The target is a BolA family transcriptional regulator.

Target sequence: MIEFLEIRGMIQRLIPGARVEVSDMTGTGDHFEILVVSKAFEGKPLMEQHKMVFAALEDEMKDRIHAVKLKTKVK

Starting nanobody (VHH), numbered sequentially along the chain: DVQLVESGGGLVQPGGSLRLSCAASGFTVSDYQMGWFRQAPGKEREFIGAILAGSGSTFYAISEKGRFTISRDNSKNTLYLQMNSLRPEDTAVYYCAKYPFDTIGAASFVDYWGQGTLVTVSS

The two are predicted to dock like this:
């Protein structure tokens, strides 16, 4: 089971200063809803914002994270 | 109109290989997470694997690791599933799936399914 702090740390490494809120959608530790708030998203289409976050998570998605629903905001 | 059309299914002997195709229209295949699922008779639809928008990194169900490979050809707007070392338990209808850009993994997140292509593995 991956901890919420690990998910937050992976995102913040590639998107420094991002606010990250994580919920476990199913209680199984592998299905997550994730909110990421960062000024790094300013001026970017929503699709590009989501690609940035998925890139931060892709290594862990191979092993420990099996389903993700994202939300992104500038502030 | 979003449309997904699977092809390449058929009858194959155990140990054989097949390559399934999913021709996409109405959207650019590299802009969305895409996936493959299968459904054997009397069973629930089972996740095989997925490919990320943009980067094209691939993820697989543990049971399928090493035998199945997902790829895409952006110039043909087509997703592929290469299946090797096929076994009778791989007999199923195989479905291509499109996710919206904010989700991946679960079948409940899929917004469009193909019609499926039947793969039968039997001697």
């Amino acid at each position: 089971m991956i901890e919420f702090l690990e998910i937050r740390g992976m995102i913040q490494r590639l998107i420094p200063g991002a606010r990250v809120e994580v919920s476990d959608m199913t209680g199984t530790g592998d299905h997550f809803e994730i909110l990421v708030v960062s000024k790094a998203f300013e001026g970017k289409p929503l699709m590009e914002q989501h690609k940035m976050v998925f890139a931060a998570l892709e290594d862990e998605m191979k092993d420990r994270i099996h389903a993700v629903k994202l939300k992104t905001k500038v502030k | 109109d979003v449309q997904l059309v699977e092809s390449g299914g058929g009858l194959v002997q155990p140990g054989g290989s097949l390559r399934l195709s999913c021709a996409a229209s109405g959207f650019t295949v590299s802009d969305y997470q895409m996936g493959w699922f299968r459904q054997a008779p009397g069973k629930e639809r089972e996740f095989i694997g997925a490919i990320l928008a943009g980067s094209g990194s691939t993820f697989y169900a543990i049971s399928e690791k090493g035998r199945f490979t997902i790829s895409r050809d952006n110039s043909k707007n087509t997703l592929y599933l290469q299946m090797n070392s096929l076994r009778p338990e791989d007999t199923a209808v195989y479905y291509c799936a499109k996710y919206p850009f904010d989700t991946i993994g679960a079948a409940s997140f899929v917004d469009y399914w193909g019609q499926g292509t039947l793969v039968t593995v039997s001697s």

All structures and effects of sequence changes described here are computed predictions, not measurements.

The first design makes the change F101S in the binder's CDR3 and is predicted to boost binding greatly. The phenylalanine lies against target L46, M47 and H50, whereas the serine keeps the M47 contact and forms a hydrogen bond to H50. Binder A53, D102 and I104 also gain contacts with target K51, L70 and F54, respectively, which suggests that a small polar side chain lets the loops settle closer. F101S is carried forward.

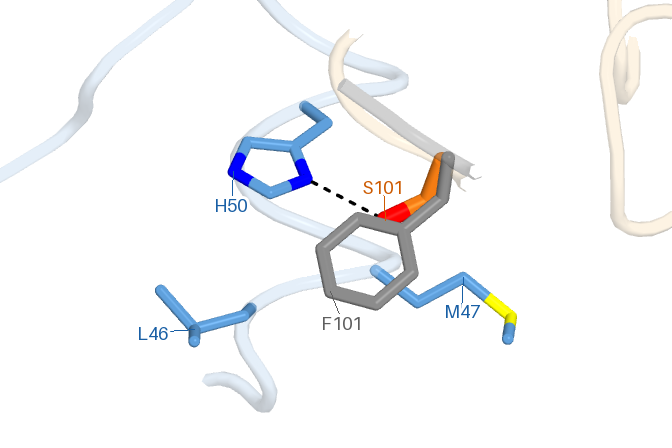
F101S beside target L46, M47 and H50, with the old side chain in gray, the new one in orange and target residues in blue. Throughout, dashed lines are the polar contacts of just the one model drawn; a bond that most other predictions lack is treated as absent in the text.

S30Q, in CDR1, is expected to leave affinity about level with the best design so far. The serine only grazes target K51, and the longer glutamine finds no lasting partner, so little is at stake. S30 stays.

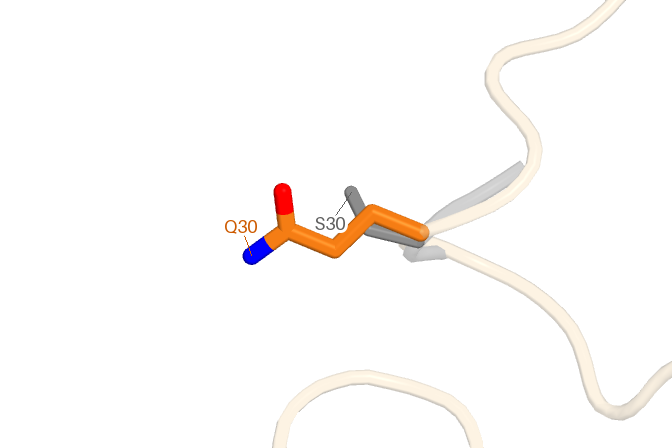
S30Q, with no target residue near enough to be drawn.

With Y32F, also in CDR1, predicted binding is essentially unchanged. Either ring rests against target M47, so the tyrosine hydroxyl appears to add little. The change is not kept.

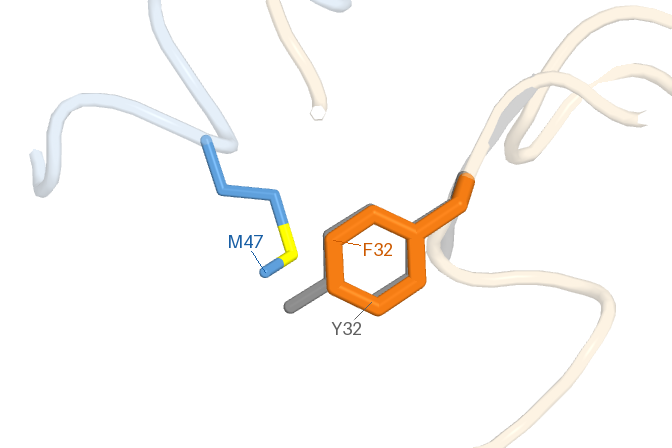
Y32F next to target M47.

The change S101T is expected to make little difference to affinity. Threonine preserves the hydrogen bond to target H50 and adds packing against it, while binder Y32 and A53 lose touch with target M47 and K51. Either small hydroxyl side chain seems to suit the site, and serine remains.

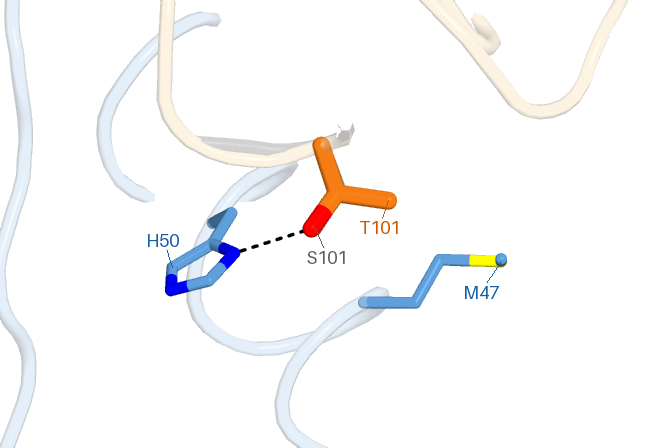
S101T with target M47 and H50.

In CDR2, S57N is predicted to leave binding much as it is. Asparagine, like serine, can donate a hydrogen bond to a carboxylate, and both bond to and lie against target E58. The best design so far retains S57.

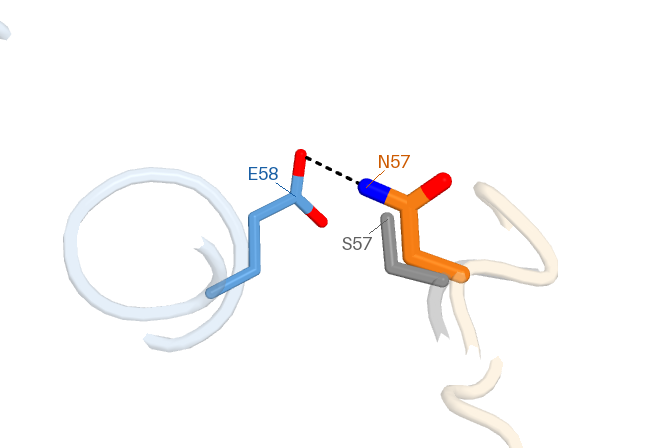
S57N beside target E58.

T58N + F109V, spanning CDR2 and CDR3, is expected to reduce affinity sharply. Binder position 58 only brushes target K62 with either side chain. F109, however, spreads across target M25, A67, V68 and K69, and the valine holds none of these contacts. Target K69 also trades binder T103 for D102, and binder S101 leaves target M47. Loss of the broad ring is the likelier cause, though the pair does not isolate it. Neither change is kept.

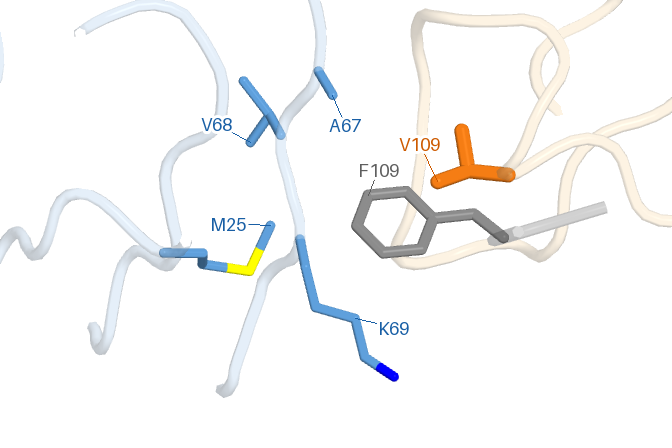
F109V with target M25, A67, V68 and K69.

The design with S30N + S101G is predicted to diminish binding greatly. Binder position 30 loses its faint contact with target K51, as does A53 its firmer one. Glycine at 101 gives up the hydrogen bond to target H50 and the packing on M47, merely skimming H50 and F54. Since glutamine is tolerated at 30, the missing hydroxyl and a more flexible CDR3 are plausible explanations. Both serines stay.

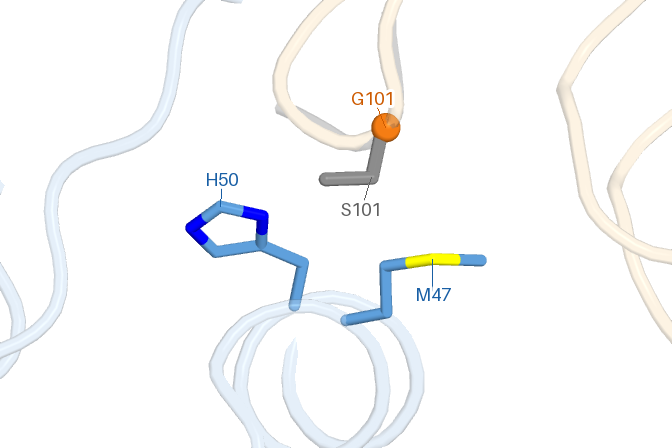
S101G near target M47 and H50.

Together in CDR3, D102S + I104V are expected to enhance affinity. Binder position 102 still lies against target H50 and L70 and keeps its backbone hydrogen bond to L70. Valine at 104 retains the contact with target F54 and the backbone bond to V68, but gives up isoleucine's packing on M61 and V68. Smaller side chains or the loss of a charge may ease this pairing with the target strand, although no new contact explains the gain and neither change can be credited alone. Both join the best design so far.

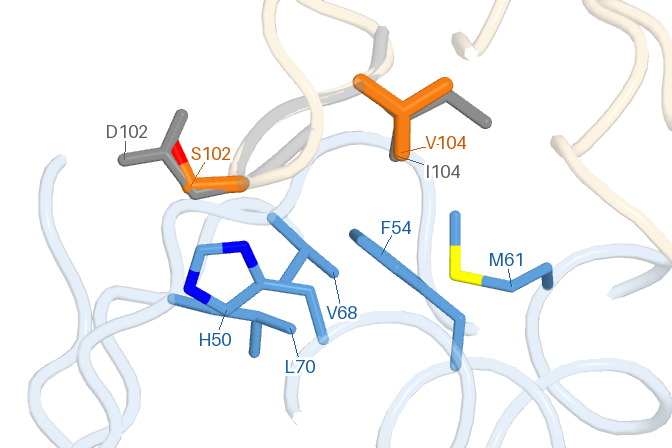
D102S + I104V among target H50, F54, M61, V68 and L70.

Q33W, in CDR1, is predicted to diminish binding severely. Glutamine and tryptophan both meet target F54, so the contacts do not account for the result, though the bulky indole may be hard to accommodate. Q33 is retained.

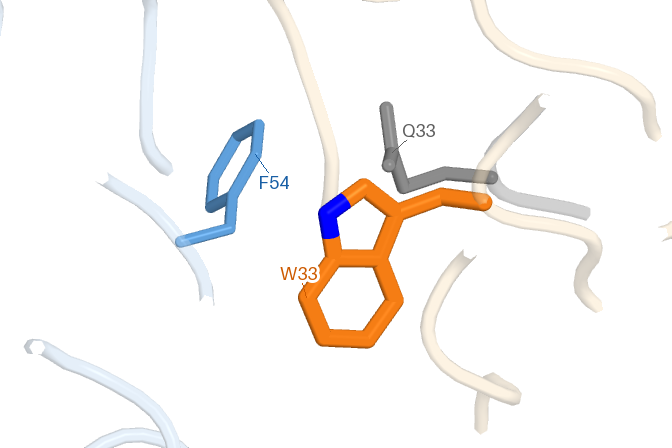
Q33W beside target F54.

The CDR2 change L52Y is expected to reduce affinity. Tyrosine keeps leucine's contacts with target F54 and E58 and also reaches M61, but binder S102 stops packing against target L70. The larger ring may gain its reach at the expense of the fit of CDR3, and leucine stays.

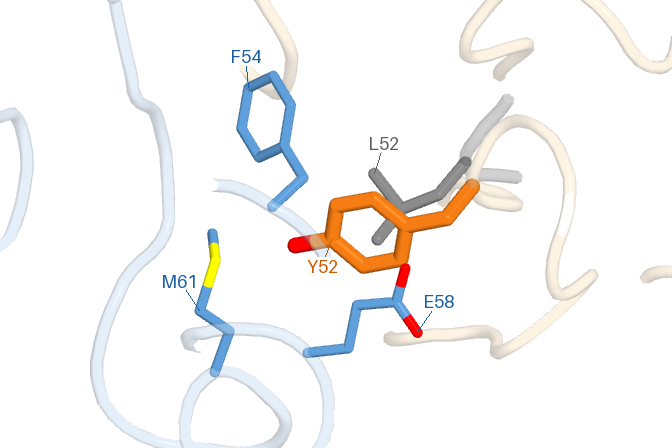
L52Y with target F54, E58 and M61.

Making the change V104N is predicted to diminish binding greatly. Valine sits against target F54 while its backbone bonds to target V68. The asparagine design cannot be placed reliably on the target, so its contacts are unknown. A polar amide probably suits this hydrophobic site less well than valine or isoleucine, and V104 remains.

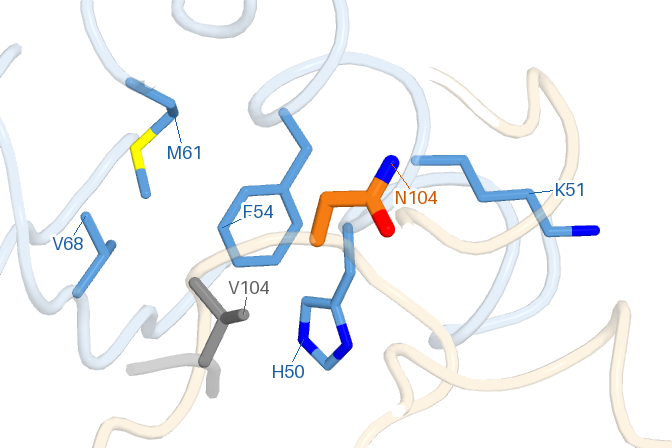
V104N laid onto the earlier design's pose, with target H50, K51, F54, M61 and V68.

S101D is expected to reduce affinity relative to the best design so far. Aspartate still touches target M47 and hydrogen bonds to H50, but no longer packs against the histidine, while binder V104 gains contact with target M61. The hydrogen bond alone thus seems insufficient, perhaps because a charged group is costlier to bury than a hydroxyl. Serine is kept.

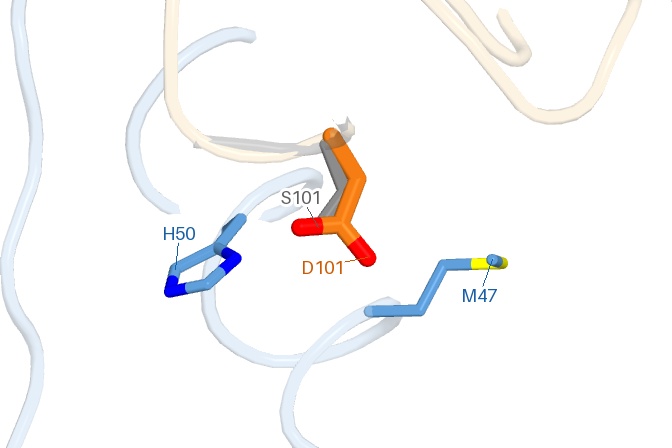
S101D next to target M47 and H50.

A106R, in CDR3, is predicted to boost binding. Alanine scarcely reaches target H31 and A67, whereas arginine lies against both and hydrogen bonds to H31. Its long side chain and polar tip appear to bridge a gap to the target's strands. R106 is carried forward.

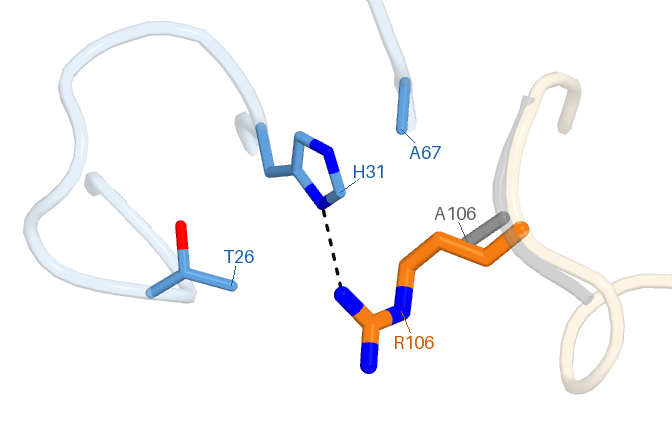
A106R with target T26, H31 and A67.

The combination Y32K + S102E is expected to reduce affinity. Binder position 32 now only grazes target M47, with either residue. Glutamate at 102 preserves serine's contacts with target H50 and L70, including the backbone bond, but binder F109 loses target V68. These small differences leave the cause unclear, and either new charge could contribute. Both changes are dropped.

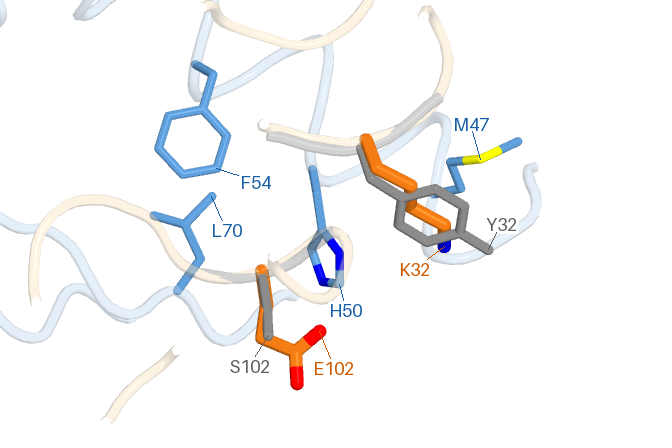
Y32K + S102E with target M47, H50, F54 and L70.

S101F + T103E is predicted to diminish binding substantially. Glutamate adds a salt bridge to target K69, which the threonine already contacts. Phenylalanine regains target L46 but forfeits the hydrogen bond to H50, and binder S102 and F109 lose packing on target L70 and V68, respectively. This agrees with the earlier preference for serine at 101, although the separate effect of T103E is unknown. Neither is adopted.

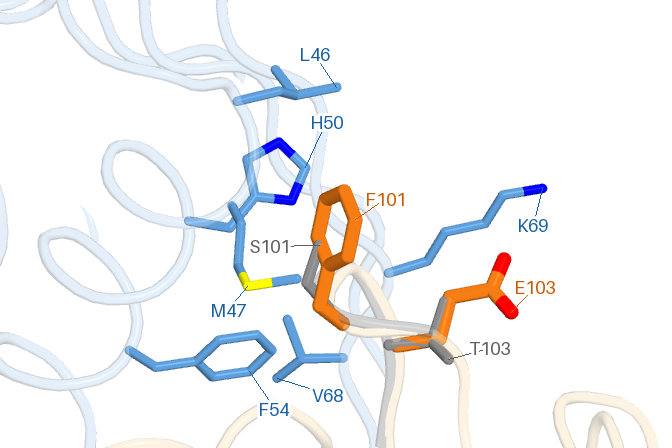
S101F + T103E among target L46, M47, H50, F54, V68 and K69.

A design carrying F59V + R106E is expected to reduce affinity. In CDR2, valine keeps phenylalanine's contact with target M61 but not K62. Glutamate at 106 still touches and hydrogen bonds to target H31, yet loses A67. Binder V104 picks up target M61, but each changed side chain covers less of the target, and either loss may matter. F59 and R106 stay.

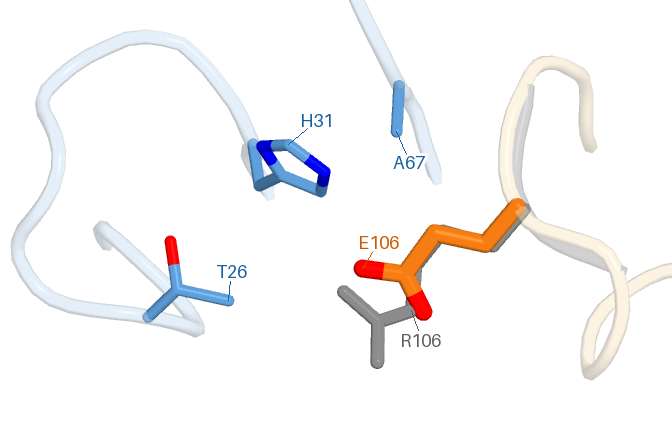
R106E near target T26, H31 and A67.

Pairing F59L + F109V is predicted to diminish binding sharply. Leucine only skims target M61 and K62, where the ring lies firmly, and valine loses hold of target M25, V68 and K69. Both designs containing F109V fare much worse, which points to that ring without isolating it. The two phenylalanines are retained.

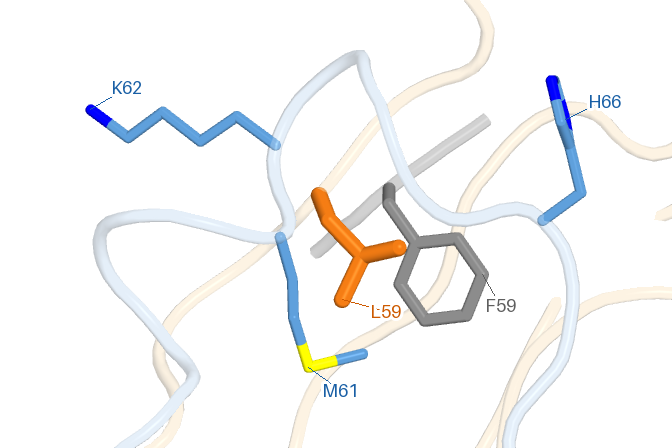
F59L beside target M61, K62 and H66.

S101Y is expected to reduce affinity. Like phenylalanine, tyrosine lies against target L46, M47 and H50 without serine's hydrogen bond. Binder S102 loses packing on target H50 and L70, and binder F109 loses target V68, again suggesting that a ring here unsettles the rest of CDR3. S101 stays.

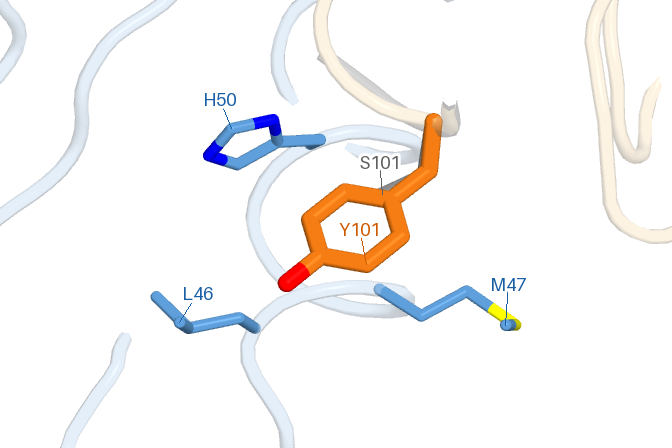
S101Y with target L46, M47 and H50.

The best design overall carries F101S + D102S + I104V + A106R. Together these changes are predicted to boost binding greatly over the starting nanobody, and the interface is modelled with confidence.

Final sequence: DVQLVESGGGLVQPGGSLRLSCAASGFTVSDYQMGWFRQAPGKEREFIGAILAGSGSTFYAISEKGRFTISRDNSKNTLYLQMNSLRPEDTAVYYCAKYPSSTVGRASFVDYWGQGTLVTVSS

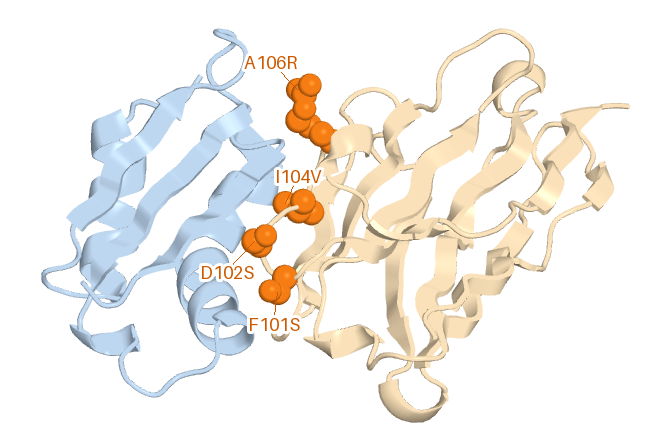
The whole final complex, with the target in pale blue, the binder in pale orange and side chains that differ from the start as orange spheres.

The predictions favor a binder whose CDR3 pairs with the target strand through backbone hydrogen bonds, from binder 102 to target L70 and from binder 104 to target V68. Serine and valine are favored there as a pair, with the hydrophobic valine against target F54. Binder position 101 does best with a small, neutral hydroxyl side chain, serine or threonine, that bonds to target H50. Arginine at 106 reaches target H31 and A67, and phenylalanine at 109 appears important for covering target M25, V68 and K69.

Along the target's helices, the favored design keeps binder Q33 and L52 against target F54, small hydrogen bond donors at 55 and 57 toward target E58, and phenylalanine at 59 over target M61 and K62. The predictions argue against a ring or aspartate at binder 101, tryptophan at 33, tyrosine at 52 and asparagine at 104, and, less certainly, against glycine at 101 or smaller side chains at 59 and 109. An added contact seems to help only when the rest of CDR3 stays seated.